# Substitutions in a nanobody against a nucleotidyltransferase domain

The target is a polymerase beta nucleotidyltransferase domain-containing protein.

Target sequence: MSKRDKEIIARCAKKYRVSSIYLFGSSLDKNVYNDIDLAVRGIKPEVFFKFYGELLRNLSKPVDLVDLSNKSLFNQIIEEQGVRIYG

Starting nanobody, numbered sequentially along the chain: QLQLVESGGGLVQAGGSMRLSCAASRNIYRFVIGWHRQAPGKQRELVAKILRDLTTIADSVKGRFTISRDNTKNTVYLQMNSLKVEDTAVYYCAAEPRGSEGQYWGQGTQVTVSS

Here is the predicted structure of the unmutated complex.
Amino acid sequence: MSKRDKEIIARCAKKYRVSSIYLFGSSLDKNVYNDIDLAVRGIKPEVFFKFYGELLRNLSKPVDLVDLSNKSLFNQIIEEQGVRIYG
Amino acid sequence: QLQLVESGGGLVQAGGSMRLSCAASRNIYRFVIGWHRQAPGKQRELVAKILRDLTTIADSVKGRFTISRDNTKNTVYLQMNSLKVEDTAVYYCAAEPRGSEGQYWGQGTQVTVSS
């Protein structure tokens, strides 16, 4: 993930007052899956899609954004093993 | 929707190795895949899980078990080394999509470790 993409993510995270952002996945099946896979904790539901839309407009690749508010094995492994890039 | 079939179980002597396979009916890239086990009279416990490149191994088997996947075969593997009698259980593969869409379970495969 580029330095510019990281800067955009940090700026957007501050703007929408999110608690933290994690990067996960994307190295497997590189020729088929080339998304920036992000997970967010501590975002207000009413701004989630605005935040997601802003990331989609400004980042260099398609974005898959997961909300960590729900408890699941999927969300748990991201917080356990993902790369915290903001917060 | 998503079907999971476990294979590779059987009888093995303590100290031995065994590899379990979980074959999925479709692409599993967007699922977390977990191996669970249930010994007689015990609660089912998570042994290992994998999402993309992220993996977690339970403390009870850390250093002895590893989890991996082959996306070209839609298959997840559990490599079990240095097996102990207490590893005897039915091993289940489970898949969970993102969100709260529920879980998909295989039928299980028996692993029996003899001394």
């Amino acid at each position: 993930m580029s330095k510019r993409d990281k800067e955009i993510i940090a700026r957007c995270a501050k703007k929408y007052r999110v608690s933290s952002i994690y990067l996960f996945g994307s190295s497997l099946d590189k020729n088929v899956y080339n998304d920036i896979d992000l997970a967010v904790r501590g975002i207000k539901p009413e701004v989630f899609f605005k935040f997601y839309g802003e990331l989609l407009r400004n980042l260099s690749k398609p974005v898959d954004l997961v909300d960590l508010s729900n408890k699941s094995l999927f969300n748990q492994i991201i917080e356990e093993q993902g790369v915290r890039i903001y917060g | 929707q998503l079907q999971l079939v476990e294979s590779g179980g059987g009888l093995v002597q303590a100290g031995g190795s065994m590899r379990l396979s979980c074959a999925a009916s479709r692409n599993i890239y967007r699922f977390v895949i977990g191996w669970h086990r249930q010994a007689p009279g015990k609660q089912r416990e998570l042994v290992a899980k994998i999402l993309r490149d992220l993996t977690t191994i339970a403390d009870s088997v850390k250093g002895r078990f590893t989890i991996s996947r082959d996306n070209t075969k839609n298959t997840v593997y559990l490599q079990m080394n240095s097996l102990k009698v207490e590893d005897t259980a039915v091993y289940y593969c489970a898949a969970e999509p993102r969100g709260s869409e529920g879980q998909y379970w295989g039928q299980g495969t028996q692993v029996t470790v003899s001394s």

None of these binders has been made or assayed, so every structure and binding effect is a prediction.

1. What does R98K do in the binder's CDR3? It is predicted to tighten binding. Like arginine, lysine forms a salt bridge with target Asp64 and rests against Val66 and Phe74, but it adds a hydrogen bond to the Leu65 backbone. That may outweigh the lost bond from binder Asn27 to target Tyr33. This variant becomes the template, the best design so far and the base for further substitutions.

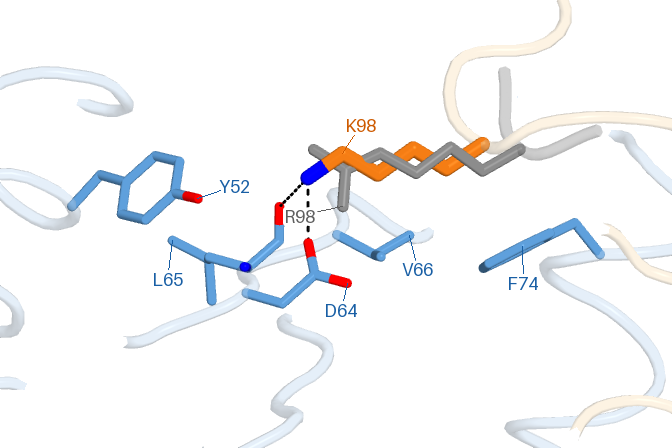
R98K, with the old side chain gray, the new one orange, and target residues including Asp64, Leu65 and Phe74 blue. The close-ups each come from a single predicted structure, whose polar contacts are dashed; the text follows the consensus of the predictions, so the two can differ.

2. How does V32F fare in CDR1? Predicted binding is far weaker. Binder Val32 sits against target Leu73 and Phe74, whereas the phenylalanine variant cannot be placed reliably. The ring may be too bulky, and the template keeps valine.

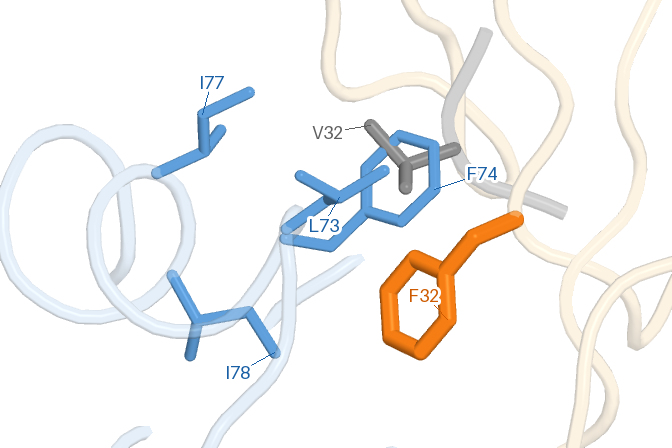
V32F beside target Leu73, Phe74 and Ile77.

3. What follows from R30N+I50E, in CDR1 and CDR2? The pair scores far below the template and is dropped. Binder Arg30 bridges to target Asp35 and Asp64, while asparagine only grazes Phe74. Binder position 50 gives up a faint contact with target Ile77, and neighbouring Lys49 loses its links to target Gln76 and Glu80. Lost charge pairing is a likely cause, though neither substitution is isolated.

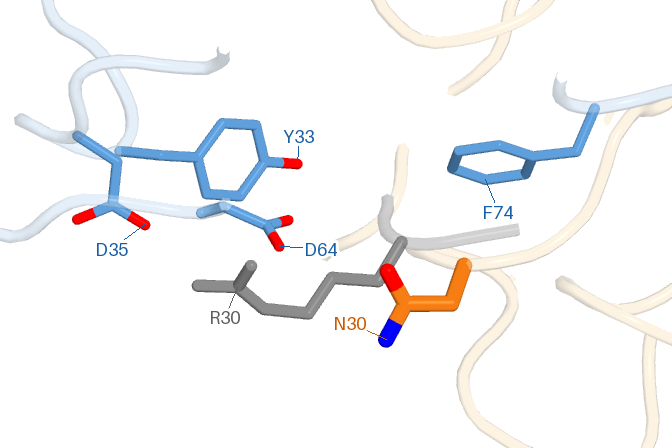
R30N near target Asp35, Asp64 and Phe74.

4. What about R30Q+K98Y? It underperforms badly in silico and is set aside. The template's Arg30 and Lys98 both pair with target Asp64, and with neutral replacements no dependable binding mode emerges. This acidic patch may need a positive partner.

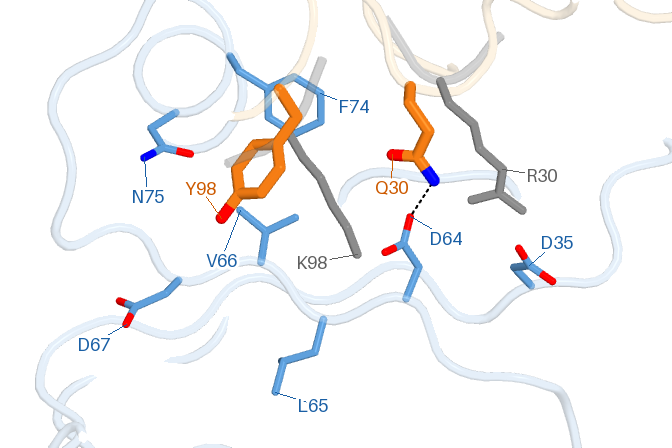
R30Q+K98Y with target Asp35, Asp64, Val66 and Phe74.

5. How does I50M+S100Q compare? It is predicted to bind more weakly, so the template stands. Methionine brushes target Ile77 as isoleucine does, and neither residue at CDR3 position 100 holds a steady contact. The cost may be indirect, since binder Lys49 loses its salt bridge to target Glu80.

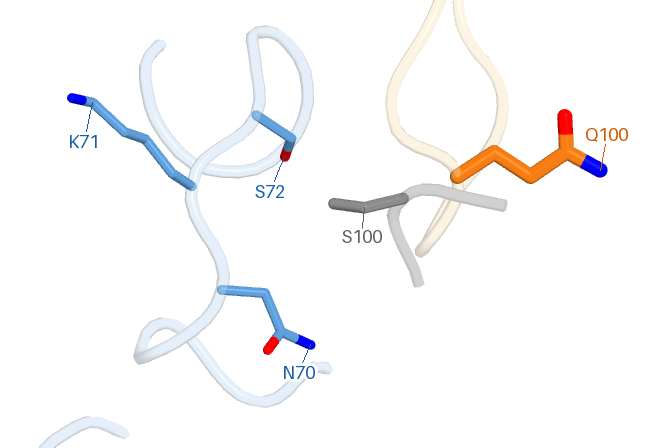
S100Q near target Asn70, Lys71 and Ser72.

6. What happens with R52N in CDR2? This step is predicted to be very damaging. Binder Arg52 lies against target Gly25 and bridges to Asp37 and Asp64, while the shorter, neutral asparagine just skims Gly25 and Ser26. Binder Tyr29 and Arg30 pick up target Asp37, apparently without making up the loss. Arginine stays.

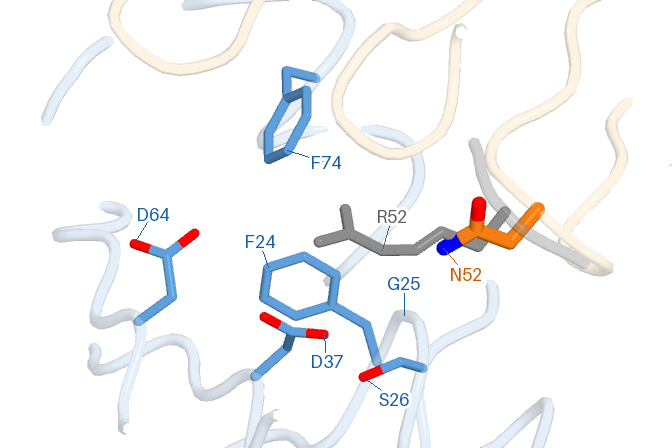
R52N among target Gly25, Ser26, Asp37 and Asp64.

7. And D53V, next along the loop? It scores below the template and is not kept. Aspartate hardly reaches target Gly25 and Ser27, whereas valine settles against Leu28. However, binder Glu96 loses its hydrogen bond to the target's Phe74 backbone, which may cost more than the new hydrophobic contact gains.

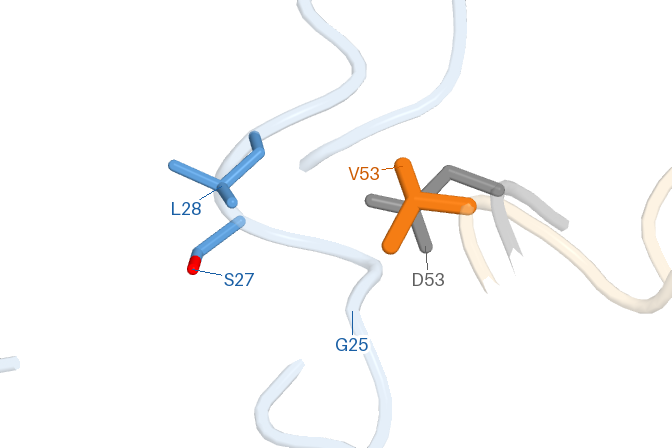
D53V beside target Gly25, Ser27 and Leu28.

8. What is the effect of Y29F in CDR1? It is predicted to be tolerated, scoring about level with the template. The ring still meets target Tyr33, though no longer target Val32, suggesting that the hydroxyl adds little. The template keeps tyrosine.

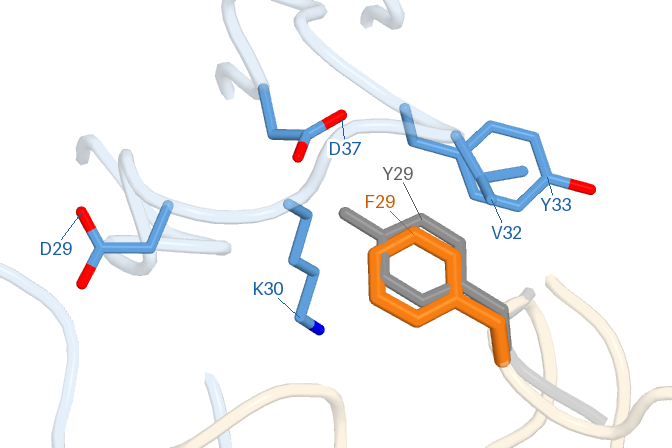
Y29F near target Val32 and Tyr33.

9. Where does K98P leave the binder? Its predicted binding is weaker, and lysine stays. Proline keeps contact with target Phe74 but lacks the reach and amino group with which lysine engages Asp64, Leu65 and Val66.

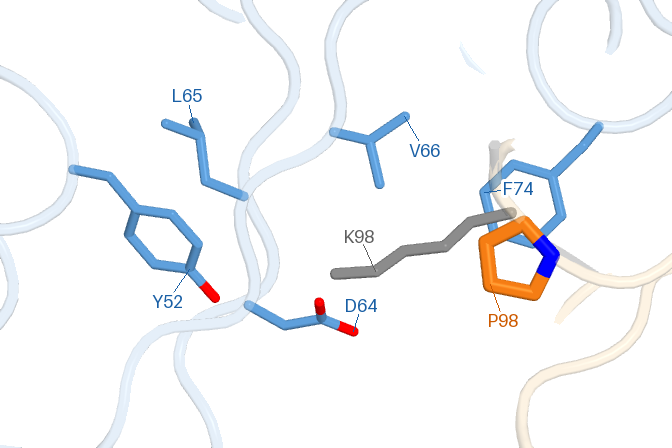
K98P with target Asp64, Leu65, Val66 and Phe74.

10. What does T56S do in CDR2? It outperforms the template in silico. Serine preserves threonine's hydrogen bond to target Glu80 and also nestles against Ile77, perhaps because the smaller side chain fits closer to that helix. Elsewhere, binder Asn27 and Ser100 gain hydrogen bonds to target Tyr33 and Ser72, respectively. The template now carries T56S+R98K.

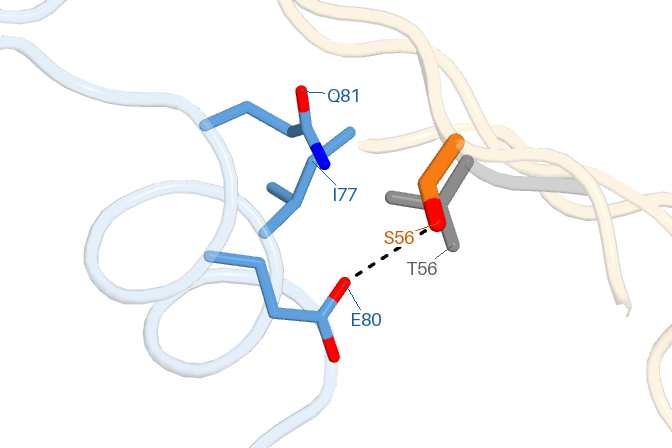
T56S beside target Ile77, Glu80 and Gln81.

11. How does R30Y+S100D fare? The pair is predicted to bind more weakly and is discarded. Tyrosine trades salt bridges with target Asp35 and Asp64 for glancing contact with Tyr33 and Phe74, while binder Asp100 lacks serine's bond to target Ser72. Either loss could be responsible.

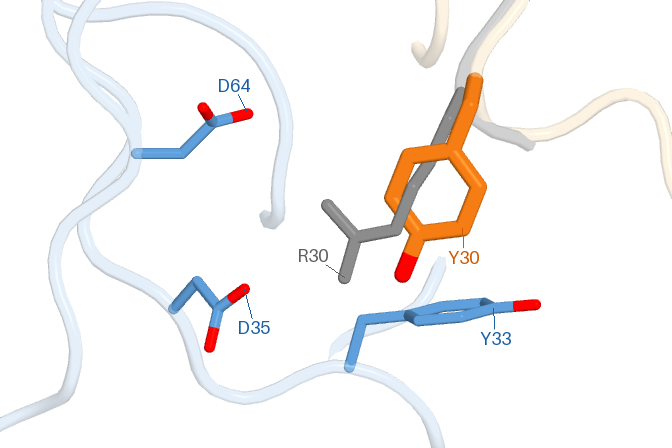
R30Y near target Tyr33, Asp35 and Asp64.

12. What comes of Y29I+V32W? It scores far below the template, which stays unchanged. Binder Tyr29 engages target Asp29 and Tyr33, and binder Val32 meets target Leu73 and Phe74, but the variant's position on the target is uncertain. Crowding by tryptophan would agree with step 2, although losing the tyrosine may also matter.

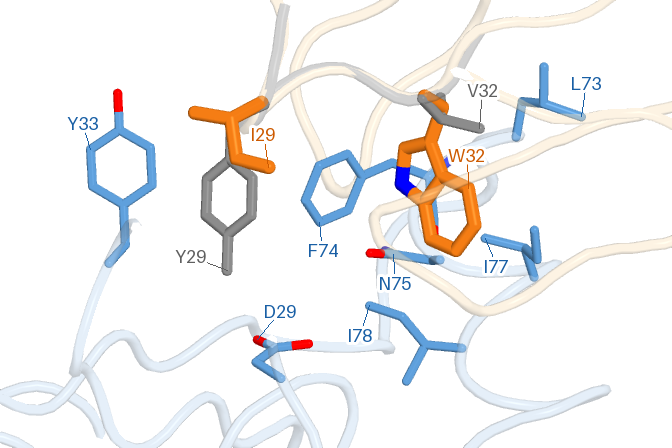
Y29I+V32W laid onto the template's pose, near target Asp29, Tyr33, Leu73 and Phe74.

13. What about R30K+V32L? Together they are predicted to be advantageous. Lysine keeps the salt bridge to target Asp35 but not the one to Asp64. Leucine retains target Leu73 and Phe74 and extends to Ile77, while the binder's framework Leu46 also meets Leu73. Fuller hydrophobic packing plausibly helps, but the substitutions' shares cannot be separated. Both join the template.

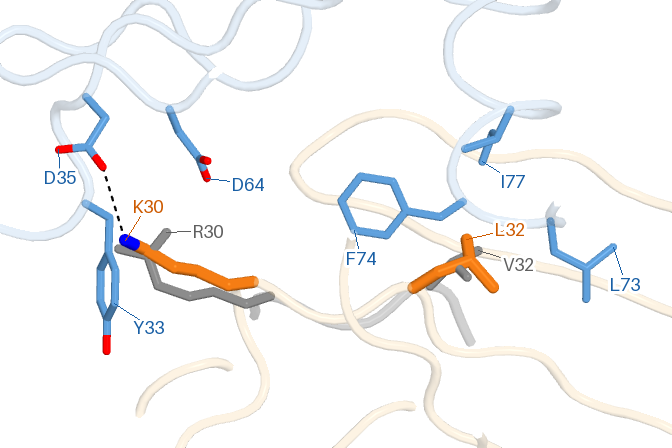
R30K+V32L with target Asp35, Asp64, Leu73, Phe74 and Ile77.

14. How does K98F compare? Predicted binding is much weaker, so lysine remains. Phenylalanine still lies against target Asp64, Val66 and Phe74, but forms neither the Asp64 salt bridge nor the Leu65 backbone bond. Binder Ser56 also loses its bond to target Glu80. Packing alone seems insufficient here.

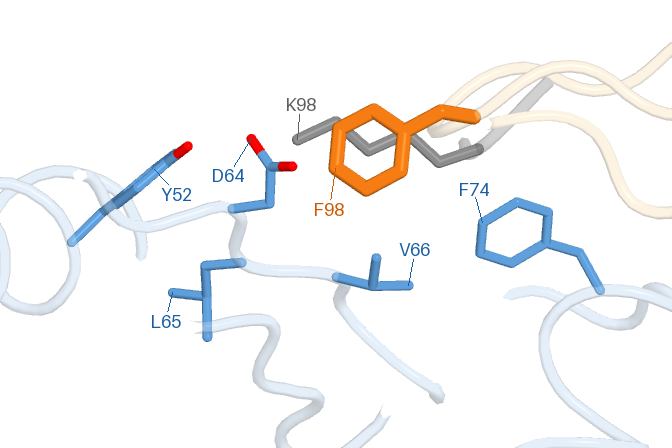
K98F beside target Asp64, Leu65, Val66 and Phe74.

15. What does K98P do on the current template? It again underperforms in silico and is dropped. Of lysine's target partners only Phe74 remains, and binder Ser56 lets go of target Glu80. New hydrogen bonds to target Gln76 and Ser72 apparently do not compensate. The contacts do not explain why proline costs less than phenylalanine.

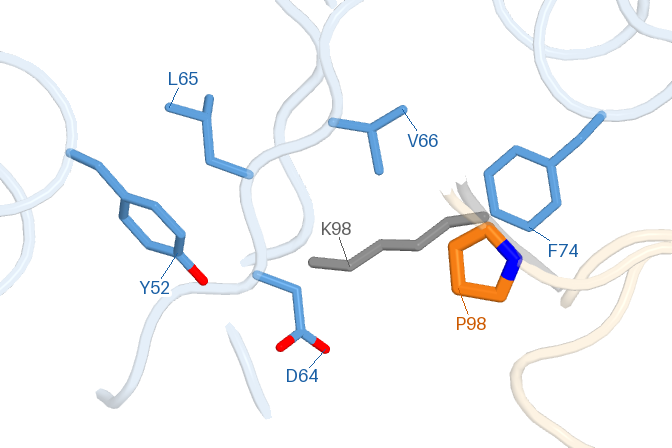
K98P near target Asp64, Val66 and Phe74.

16. What happens with Y29N+L51M? The variant is predicted to bind far more weakly, and the template stands. Asparagine keeps contact with target Tyr33 and adds a hydrogen bond to it. In CDR2, methionine meets target Phe24, Phe74, Ile77 and Ile78, just as leucine does. Binder Arg52 slips off target Phe24, but the contacts leave so large a drop unexplained.

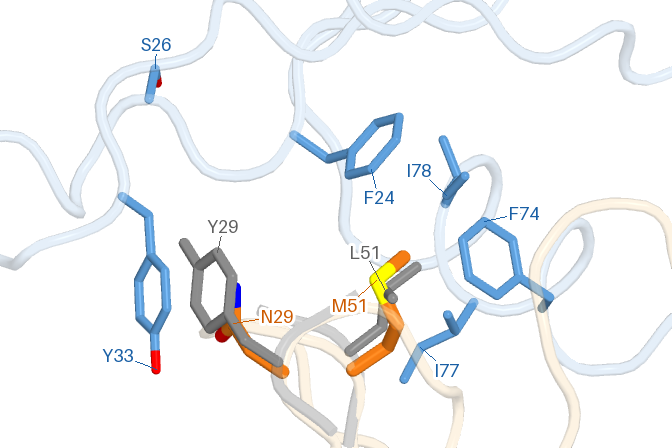
Y29N+L51M with target Phe24, Tyr33, Phe74, Ile77 and Ile78.

The best design overall comes from step 13. It carries R30K+V32L+T56S+R98K, has a confidently modelled interface, and is predicted to bind far more tightly than the starting nanobody.

Final sequence: QLQLVESGGGLVQAGGSMRLSCAASRNIYKFLIGWHRQAPGKQRELVAKILRDLTSIADSVKGRFTISRDNTKNTVYLQMNSLKVEDTAVYYCAAEPKGSEGQYWGQGTQVTVSS

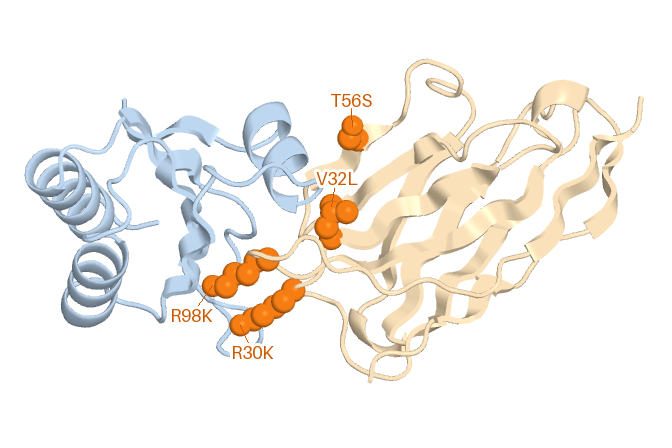
The final complex, with the target pale blue, the binder pale orange and the substituted side chains as orange spheres.

Against this target, the predictions favor positive side chains facing its aspartates. Binder Lys30 pairs with target Asp35, binder Arg52 with target Asp37 and Asp64, and binder Lys98 with target Asp64 and the Leu65 backbone.

They also favor aliphatic side chains on the hydrophobic surface formed by target Phe24, Leu73, Phe74, Ile77 and Ile78, which binder Leu32, Leu46, Leu51 and Leu54 cover. Around it, binder Lys49 and the small Ser56 hold target Glu80, binder Glu96 bonds to the target backbone at Leu73 and Phe74, and either tyrosine or phenylalanine at binder position 29 suits target Tyr33.

The predictions disfavor an aromatic ring at binder position 32, loss of the positive charge at 52 or 98, and valine at 53. Less certainly, because these appear only in paired substitutions, they disfavor a neutral residue at 30, a nonaromatic one at 29, and replacing Ile50, Leu51 or Ser100.